The target was the BRCT domain of rat Mediator of DNA damage checkpoint protein 1: APKVLFTGVVDSRGERAVLALGGSLASSVNEASHLVTDRIRRTVKFLCAVGKGIPILSLNWLYQSRKAGCFLPPDDYLV

The starting binder was an antibody Fv: VH: EVQLVESGGGLVQPGGSLRLSCAASGLTYDVLAMSWVRQAPGKGLEWVSVFYNDGITYNADSVKGRFTISRDNSKNTLYLQMNSLRAEDTAVYYCARLIIGKPEYVWGQGTTVTVSS VL: DIQMTQSPSSLSASVGDRVTITCRASQSINIGVNWYQQKPGKAPKLLIYATKLLASGVPSRFSGSGSGTDFTLTISSLQPEDFAIYYCQEDGFDDSPGTFGPGTKVDIK

Computed backbone of the complex, before any changes:
């Protein structure tokens, strides 16, 4: 199940989507499988995610995943 | 395998009320959302109401204030309470469930509601 | 609210034909569309979700594409079981279900 970390945003809708779909909220990049943000950031989390090669995705990934009932492929949501 | 069976449709006069039921059998899958979708005779599809697994519900503007979606988990049953019915509510009403982890709706066969004098 | 249109409203086609159905949103949508097939007296069946992803058990002759306001369902080689009405549904930007298009009827030529 995805472990989702957010950076640069506070978004209860996205967090609810993660939980409703059976994912979990990550507290660090080390445990995260996906990073979600609204744009390119210079945060430590963002840079670490780039270095680890985990997907960095827009909030729409979560919104559309909730509508589909499953975590969607990241391809169209890459930041 | 899950099967959904709608019931409670019928003929009712304008201003009347009906309660639709959607009973599920054979299912233990995690359900994200349970919905009512209607189709007027010879017309297209229209979503009516949705109940999400976190308890949040939405109604279409055309039925807001008149219809209430609810569930009884002990009976594995979804309900639609329809009040202040109008001729334009005449339709086949389908229930549907969105299964977590599969992009798949399970649909019932529909129950017919006719609102006329 | 987003209004959806579909074109054509109906078409006649032969088995083996390539069929293209278009769905248009009244404003740019940043999520996607679903496509459904419905045969007379039956509940709808999901074909495509998230614009281009095939639902479980749906034959690969069905495909979806598009972005913004314009979305397309394609049947690469029409089969006898494909004669039906096809609906698009926008997936909206809020958590409520989106609006369905008016449908496109695909008939035997």
């Amino acid at each position: 199940a995805p472990k989702v970390l957010f950076t640069g945003v506070v978004d209860s809708r996205g967090e609810r989507a993660v939980l409703a779909l059976g994912g979990s909220l990550a507290s660090s990049v080390n445990e995260a499988s996906h990073l979600v943000t609204d744009r390119i950031r210079r945060t430590v989390k963002f840079l670490c995610a780039v270095g680890k090669g985990i997907p960095i995705l827009s909030l729409n990934w979560l919104y559309q995943s909730r509508k589909a009932g499953c975590f969607l492929p990241p391809d169209d949501y890459l930041v | 395998e899950v099967q959904l069976v709608e019931s409670g449709g019928g003929l009712v006069q304008p201003g009347g009320s009906l309660r639709l039921s959607c009973a599920a059998s054979g299912l233990t899958y995690d359900v994200l959302a349970m919905s009512w979708v209607r189709q007027a005779p010879g017309k297209g599809l229209e979503w009516v109401s949705v109940f999400y697994n976190d308890g949040i519900t939405y109604n279409a503007d055309s039925v807001k204030g008149r219809f209430t979606i609810s569930r009884d988990n002990s009976k594995n049953t979804l309900y639609l309470q329809m009040n202040s019915l109008r001729a334009e509510d005449t339709a086949v009403y389908y229930c549907a469930r969105l299964i977590i982890g599969k992009p798949e709706y399970v649909w019932g066969q529909g129950t017919t509601v006719t609102v006329s004098s | 609210d987003i209004q959806m249109t579909q074109s054509p409203s109906s078409l006649s086609a032969s088995v083996g034909d390539r069929v293209t159905i278009t769905c248009r949103a009244s404003q740019s949508i940043n999520i996607g569309v679903n496509w459904y097939q419905q045969k007379p007296g039956k509940a709808p069946k999901l074909l495509i979700y998230a614009t281009k992803l095939l639902a479980s058990g749906v034959p690969s002759r069905f495909s979806g594409s598009g972005s913004g306001t314009d979305f397309t369902l394609t049947i690469s080689s029409l089969q006898p079981e494909d004669f039906a009405i096809y609906y698009c549904q926008e997936d909206g930007f809020d958590d409520s279900p989106g609006t369905f298009g008016p449908g496109t009827k695909v008939d035997i030529k």

The site combined helical residues, including Arg13, Ala20, Gln64, Arg66, Lys67 and Ala68, with loop residues from Gly69 to Asp76. Binder residues are marked HC (heavy chain) or LC (light chain) and numbered sequentially along each chain; unmarked residues are the target's. All structures and effects on binding were computed, not measured. Each design was built on the best so far, called the parent.

## Design 1

Changing HC isoleucine 99 to leucine and LC asparagine 30 to glycine presumably made the binder inferior to the parent. The original residues had only grazed Gly69 and Asn60, respectively. The variant could not be placed reliably on the target, so contacts offered no explanation.

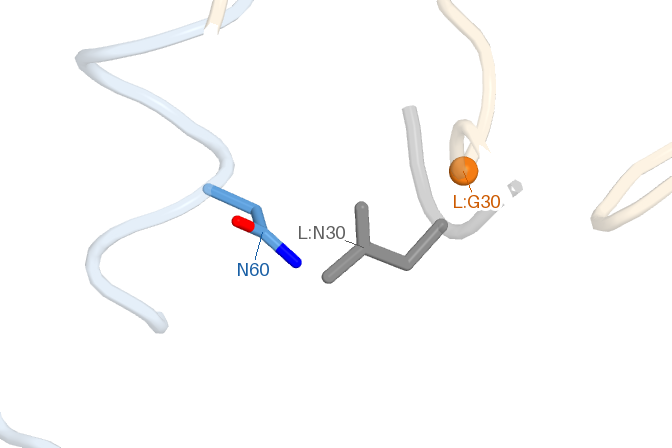
LC asparagine 30 to glycine near Asn60, overlaid on the parent's pose, with the old side chain gray, the new orange and the target blue. The close-ups each come from a single predicted structure, whose polar contacts are dashed; the description keeps to bonds found in a majority of the models.

## Design 2

With HC leucine 32 to serine and LC glycine 32 to serine, the binder was predicted to outbind the parent. In CDR-H1, HC Ser32 gave up the leucine's packing on Ala20 and Arg66, while in CDR-L1, LC Ser32 turned a faint contact with Gln64 into a hydrogen bond. HC Asn53 also gained a hydrogen bond to the Ala20 backbone. The new bonds may have outweighed lost packing and a lost salt bridge between LC Asp95 and Arg66. Both changes were carried forward.

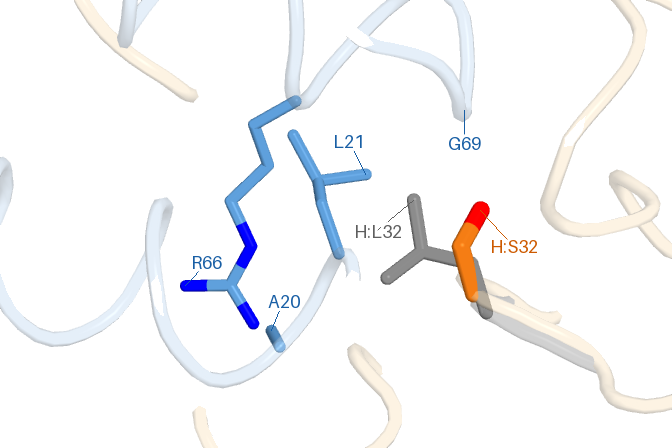
HC leucine 32 to serine, with Ala20, Leu21, Arg66 and Gly69.

## Design 3

The complex bearing HC leucine 98 to glutamine and LC isoleucine 31 to tyrosine was likely far looser than the parent's. HC Leu98, in CDR-H3, had packed on Ala68 and Gly69, whereas LC Ile31 had just brushed Gln64. No dependable pose emerged, but a polar amide may have suited the leucine's nonpolar patch poorly.

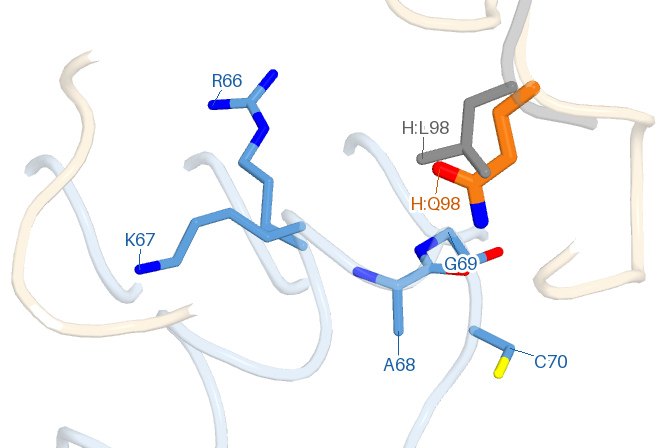
HC leucine 98 to glutamine, overlaid on the parent's pose near Ala68 and Gly69.

## Design 4

Changing HC lysine 102 to threonine and LC leucine 53 to lysine presumably left binding far weaker. HC Lys102 had made no lasting contact, while LC Leu53, in CDR-L2, had rested on Pro73. The binding pose was uncertain, though a charged lysine was plausibly a poor partner for the proline ring.

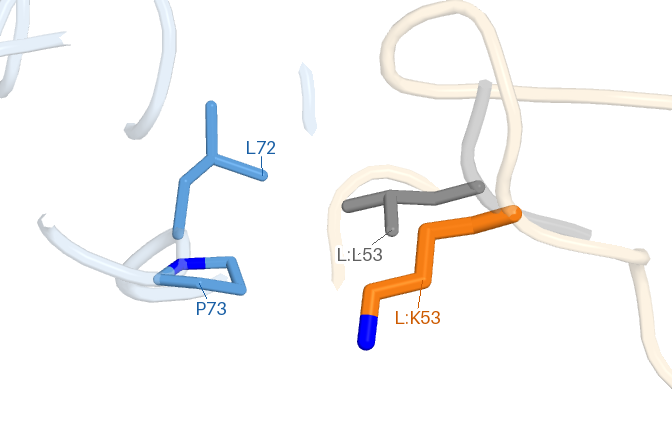
LC leucine 53 to lysine, overlaid on the parent's pose beside Leu72 and Pro73.

## Design 5

With HC lysine 102 to leucine and LC alanine 50 to tryptophan, the binder was expected to underperform the parent badly. LC Ala50 had lightly touched Leu72, where an indole may not have fitted. The variant had no trustworthy pose, and a role for HC Lys102 in shaping its loop could not be excluded.

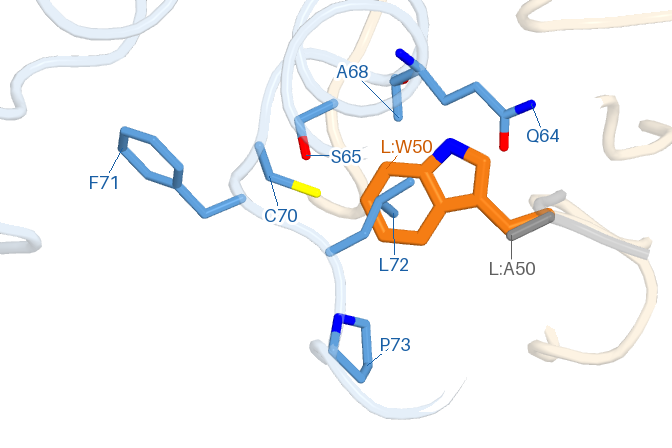
LC alanine 50 to tryptophan, overlaid on the parent's pose near Gln64, Ala68 and Leu72.

## Design 6

The complex carrying HC aspartate 54 to glutamate and HC leucine 98 to phenylalanine was likely much looser. HC Asp54, in CDR-H2, had formed salt bridges with Arg16 and Arg66; the longer glutamate kept only the latter. HC Phe98 lay against Lys67 and Ala68 instead of Ala68 and Gly69. The whole pose differed, suggesting that the original arrangement could not accommodate one or both larger side chains.

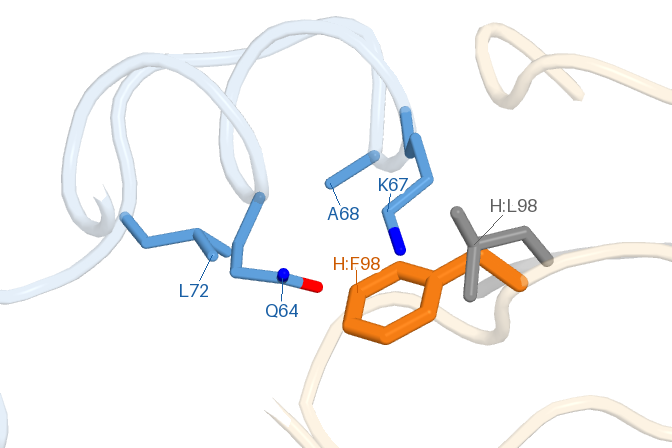
HC leucine 98 to phenylalanine near Lys67 and Ala68, with the parent overlaid on the new pose.

## Design 7

Changing HC isoleucine 56 to leucine and LC aspartate 91 to alanine presumably made the binder superior to the parent. HC Leu56 packed on Arg16 as isoleucine had. In CDR-L3, LC Ala91 lost the packing and salt bridge with Lys67 but kept its backbone hydrogen bond to Gln64. LC Asn30 and LC Gly92 gained backbone bonds to Gln64, and LC Asn30 replaced LC Phe93 against Asn60. The smaller alanine perhaps let these loops settle closer. Both changes were carried forward.

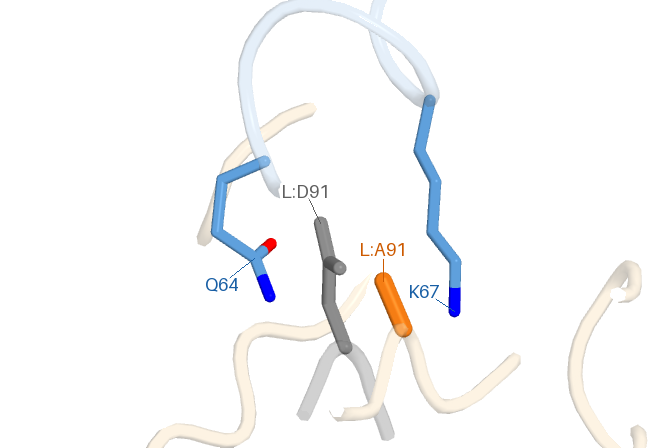
LC aspartate 91 to alanine, with Gln64 and Lys67.

## Design 8

With LC alanine 50 to isoleucine and LC aspartate 94 to tyrosine, the binder was predicted to fall far behind the parent. LC Ile50 packed on Leu72, as alanine did in this parent. LC Tyr94 gained packing on Arg13 and Tyr63 and kept the backbone bond to Lys67, but forfeited the salt bridge to it. LC Asn30 and LC Ser32 also lost their bonds to Gln64. Added packing apparently could not replace these polar contacts.

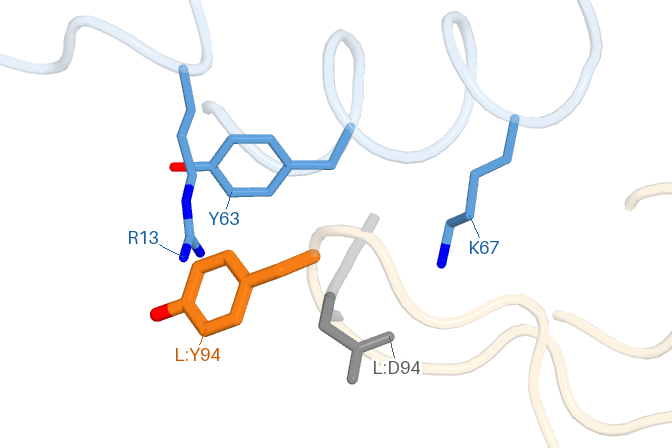
LC aspartate 94 to tyrosine, with Arg13, Tyr63 and Lys67.

## Design 9

The complex bearing HC leucine 56 to alanine and LC phenylalanine 93 to tyrosine was likely about as tight as the parent's. HC Ala56 no longer packed on Arg16, while LC Tyr93 retained the backbone bond to Arg13 and added packing on Asn60 and Tyr63. The effects may have cancelled, or both been small. The parent was retained.

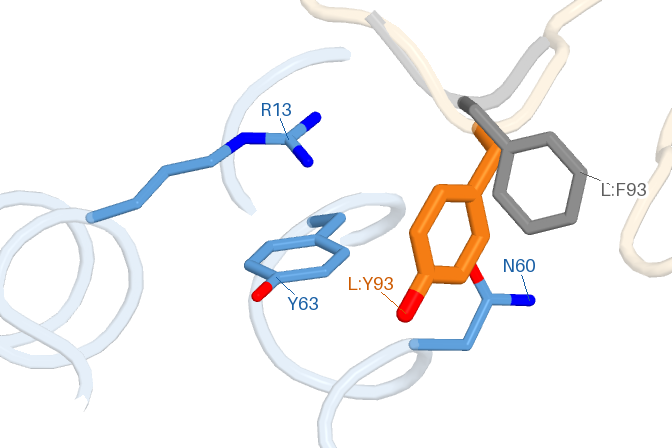
LC phenylalanine 93 to tyrosine, with Arg13, Asn60 and Tyr63.

## Design 10

Changing HC serine 32 to isoleucine and HC tyrosine 52 to phenylalanine presumably made the binder far inferior. HC Ile32 packed on Ala20, Leu21 and Gly69, where serine had only skimmed Gly69. HC Phe52 stayed against Arg66, and LC Asp95 regained its salt bridge there, although LC Tyr49 left Cys70. These contacts did not explain so large a drop, but Design 2 had also hinted that bulk at HC position 32 was unhelpful.

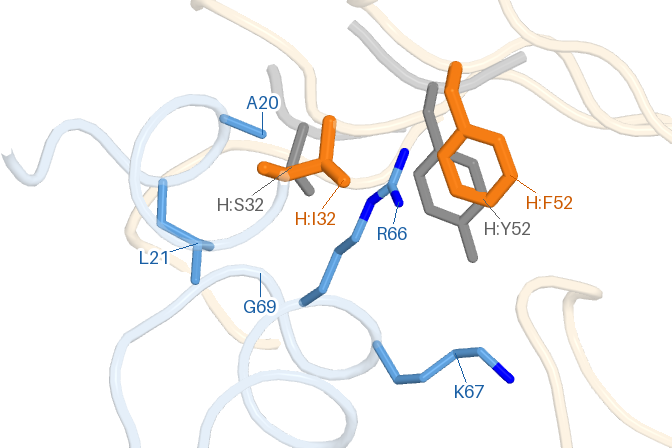
HC serine 32 to isoleucine and HC tyrosine 52 to phenylalanine, with Ala20, Leu21, Arg66 and Gly69.

## Design 11

With LC leucine 53 to threonine and LC aspartate 94 to serine, the binder was expected to trail the parent by a wide margin. The shorter LC Thr53 lost contact with Pro73. LC Ser94 kept the backbone bond to Lys67 but had no charge for a salt bridge. Backbone bonds from LC Asn30 to Gln64 and LC Ser96 to Lys67 also disappeared. Either change could have been responsible.

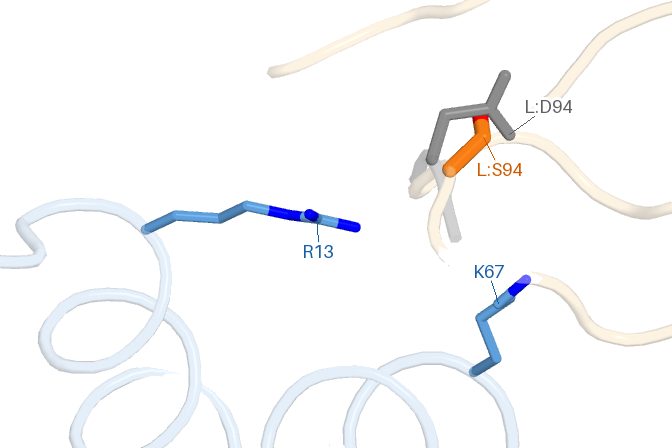
LC aspartate 94 to serine, with Arg13 and Lys67.

## Design 12

The complex carrying HC glycine 101 to serine and LC alanine 50 to leucine was likely far looser. HC Gly101 had bonded to Gly69 backbone to backbone, possibly in a geometry that favored glycine, and LC Ala50 had packed on Leu72. Without a credible pose, crowding at either position remained conjecture.

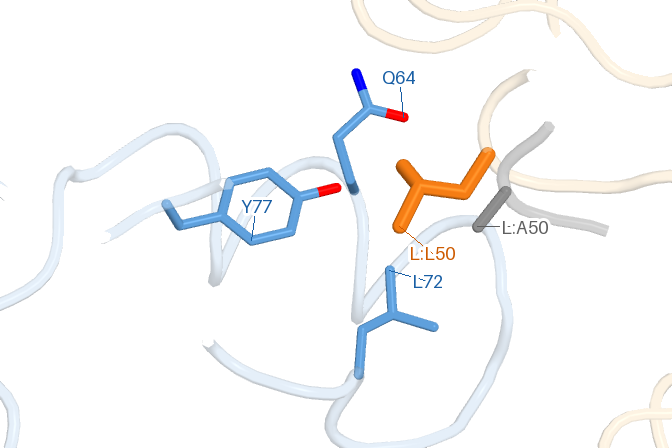
LC alanine 50 to leucine, overlaid on the parent's pose near Gln64, Leu72 and Tyr77.

## Design 13

Changing HC asparagine 53 to methionine and LC glycine 92 to lysine presumably weakened binding greatly. HC Met53 lost both the hydrogen bond and the packing with Ala20. LC Lys92 preserved the backbone bonds to Gln64 and Lys67, but brought positive charge to an already basic surface. Despite new packing elsewhere, LC Asn30 lost Asn60 and Gln64, and LC Phe93 lost its bond to Arg13, suggesting that the loops had shifted.

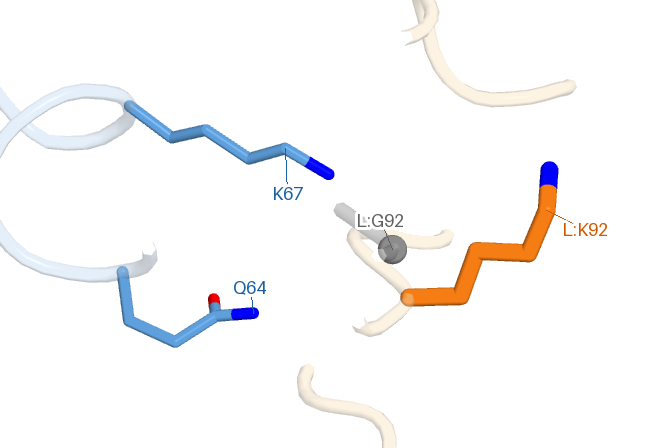
LC glycine 92 to lysine, with Gln64 and Lys67.

## Design 14

With HC asparagine 53 to alanine and LC aspartate 95 to leucine, the binder was predicted to underperform the parent. Like methionine, HC Ala53 made no bond to Ala20. LC Leu95 exchanged the Arg13 salt bridge for packing on Arg13, Tyr63 and Arg66. A new hydrogen bond from HC Tyr58 to Arg13 apparently did not compensate, particularly as LC Asn30 and LC Ser32 both released Gln64.

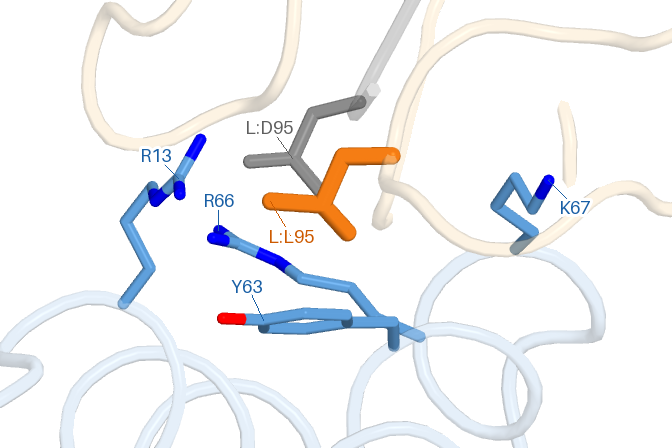
LC aspartate 95 to leucine, with Arg13, Tyr63, Arg66 and Lys67.

## Design 15

The complex bearing HC tyrosine 52 to glutamate and LC aspartate 95 to threonine was likely looser than the parent's. HC Glu52 still packed on Arg66 and added a salt bridge, whereas LC Thr95 merely packed on Arg13, losing the charge pairing. Even with new hydrogen bonds to both arginines, the gains seemingly did not offset removing the aspartate, the aromatic ring or both.

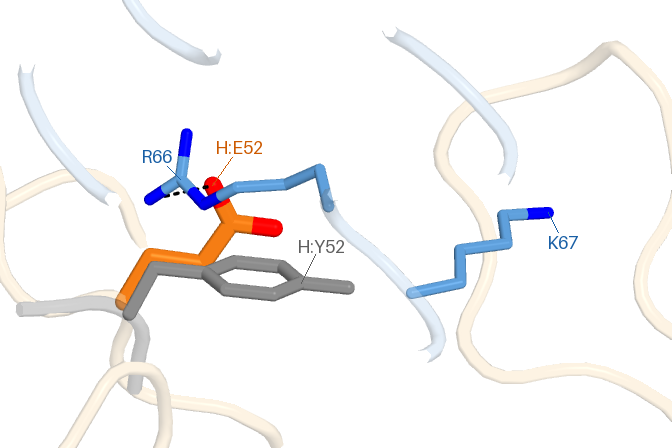
HC tyrosine 52 to glutamate, with Arg66 and Lys67.

## The best design and the target's preferences

Design 7 was the best overall, predicted to bind far better than the start, with a confidently modelled interface. It carried HC Ser32, HC Leu56, LC Ser32 and LC Ala91: VH: EVQLVESGGGLVQPGGSLRLSCAASGLTYDVSAMSWVRQAPGKGLEWVSVFYNDGLTYNADSVKGRFTISRDNSKNTLYLQMNSLRAEDTAVYYCARLIIGKPEYVWGQGTTVTVSS VL: DIQMTQSPSSLSASVGDRVTITCRASQSINISVNWYQQKPGKAPKLLIYATKLLASGVPSRFSGSGSGTDFTLTISSLQPEDFAIYYCQEAGFDDSPGTFGPGTKVDIK

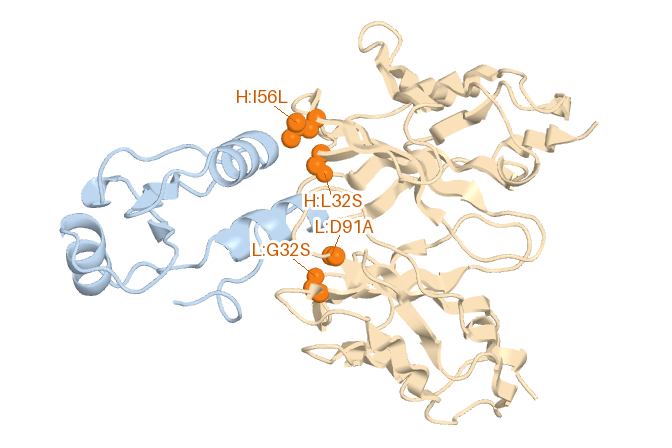
The final complex, with the target pale blue, the binder pale orange and the changed side chains as orange spheres.

Because changes came in pairs, preferences at single positions remained inferences. The predictions favored aspartates facing the basic helices: HC Asp54 at Arg16 and Arg66, LC Asp94 at Lys67 and LC Asp95 at Arg13. LC Asp91 was dispensable, so not every salt bridge mattered. They also favored hydrogen bonds to Gln64 from LC Ser32 and the backbones of LC Asn30, LC Ala91 and LC Gly92, and to Ala20 from HC Asn53.

Along Ala68 to Pro73, the preferred partners were HC Leu98 and LC Leu53 for nonpolar packing, HC Gly101 for backbone pairing and a small LC Ala50 against Leu72. HC position 56 and LC position 93 seemed more tolerant. The predictions argued against bulk at HC position 32 or LC position 50, against replacing HC Tyr52 or HC Lys102 with the residues tried, and against trading the three retained salt-bridging aspartates for other side chains, even where packing increased.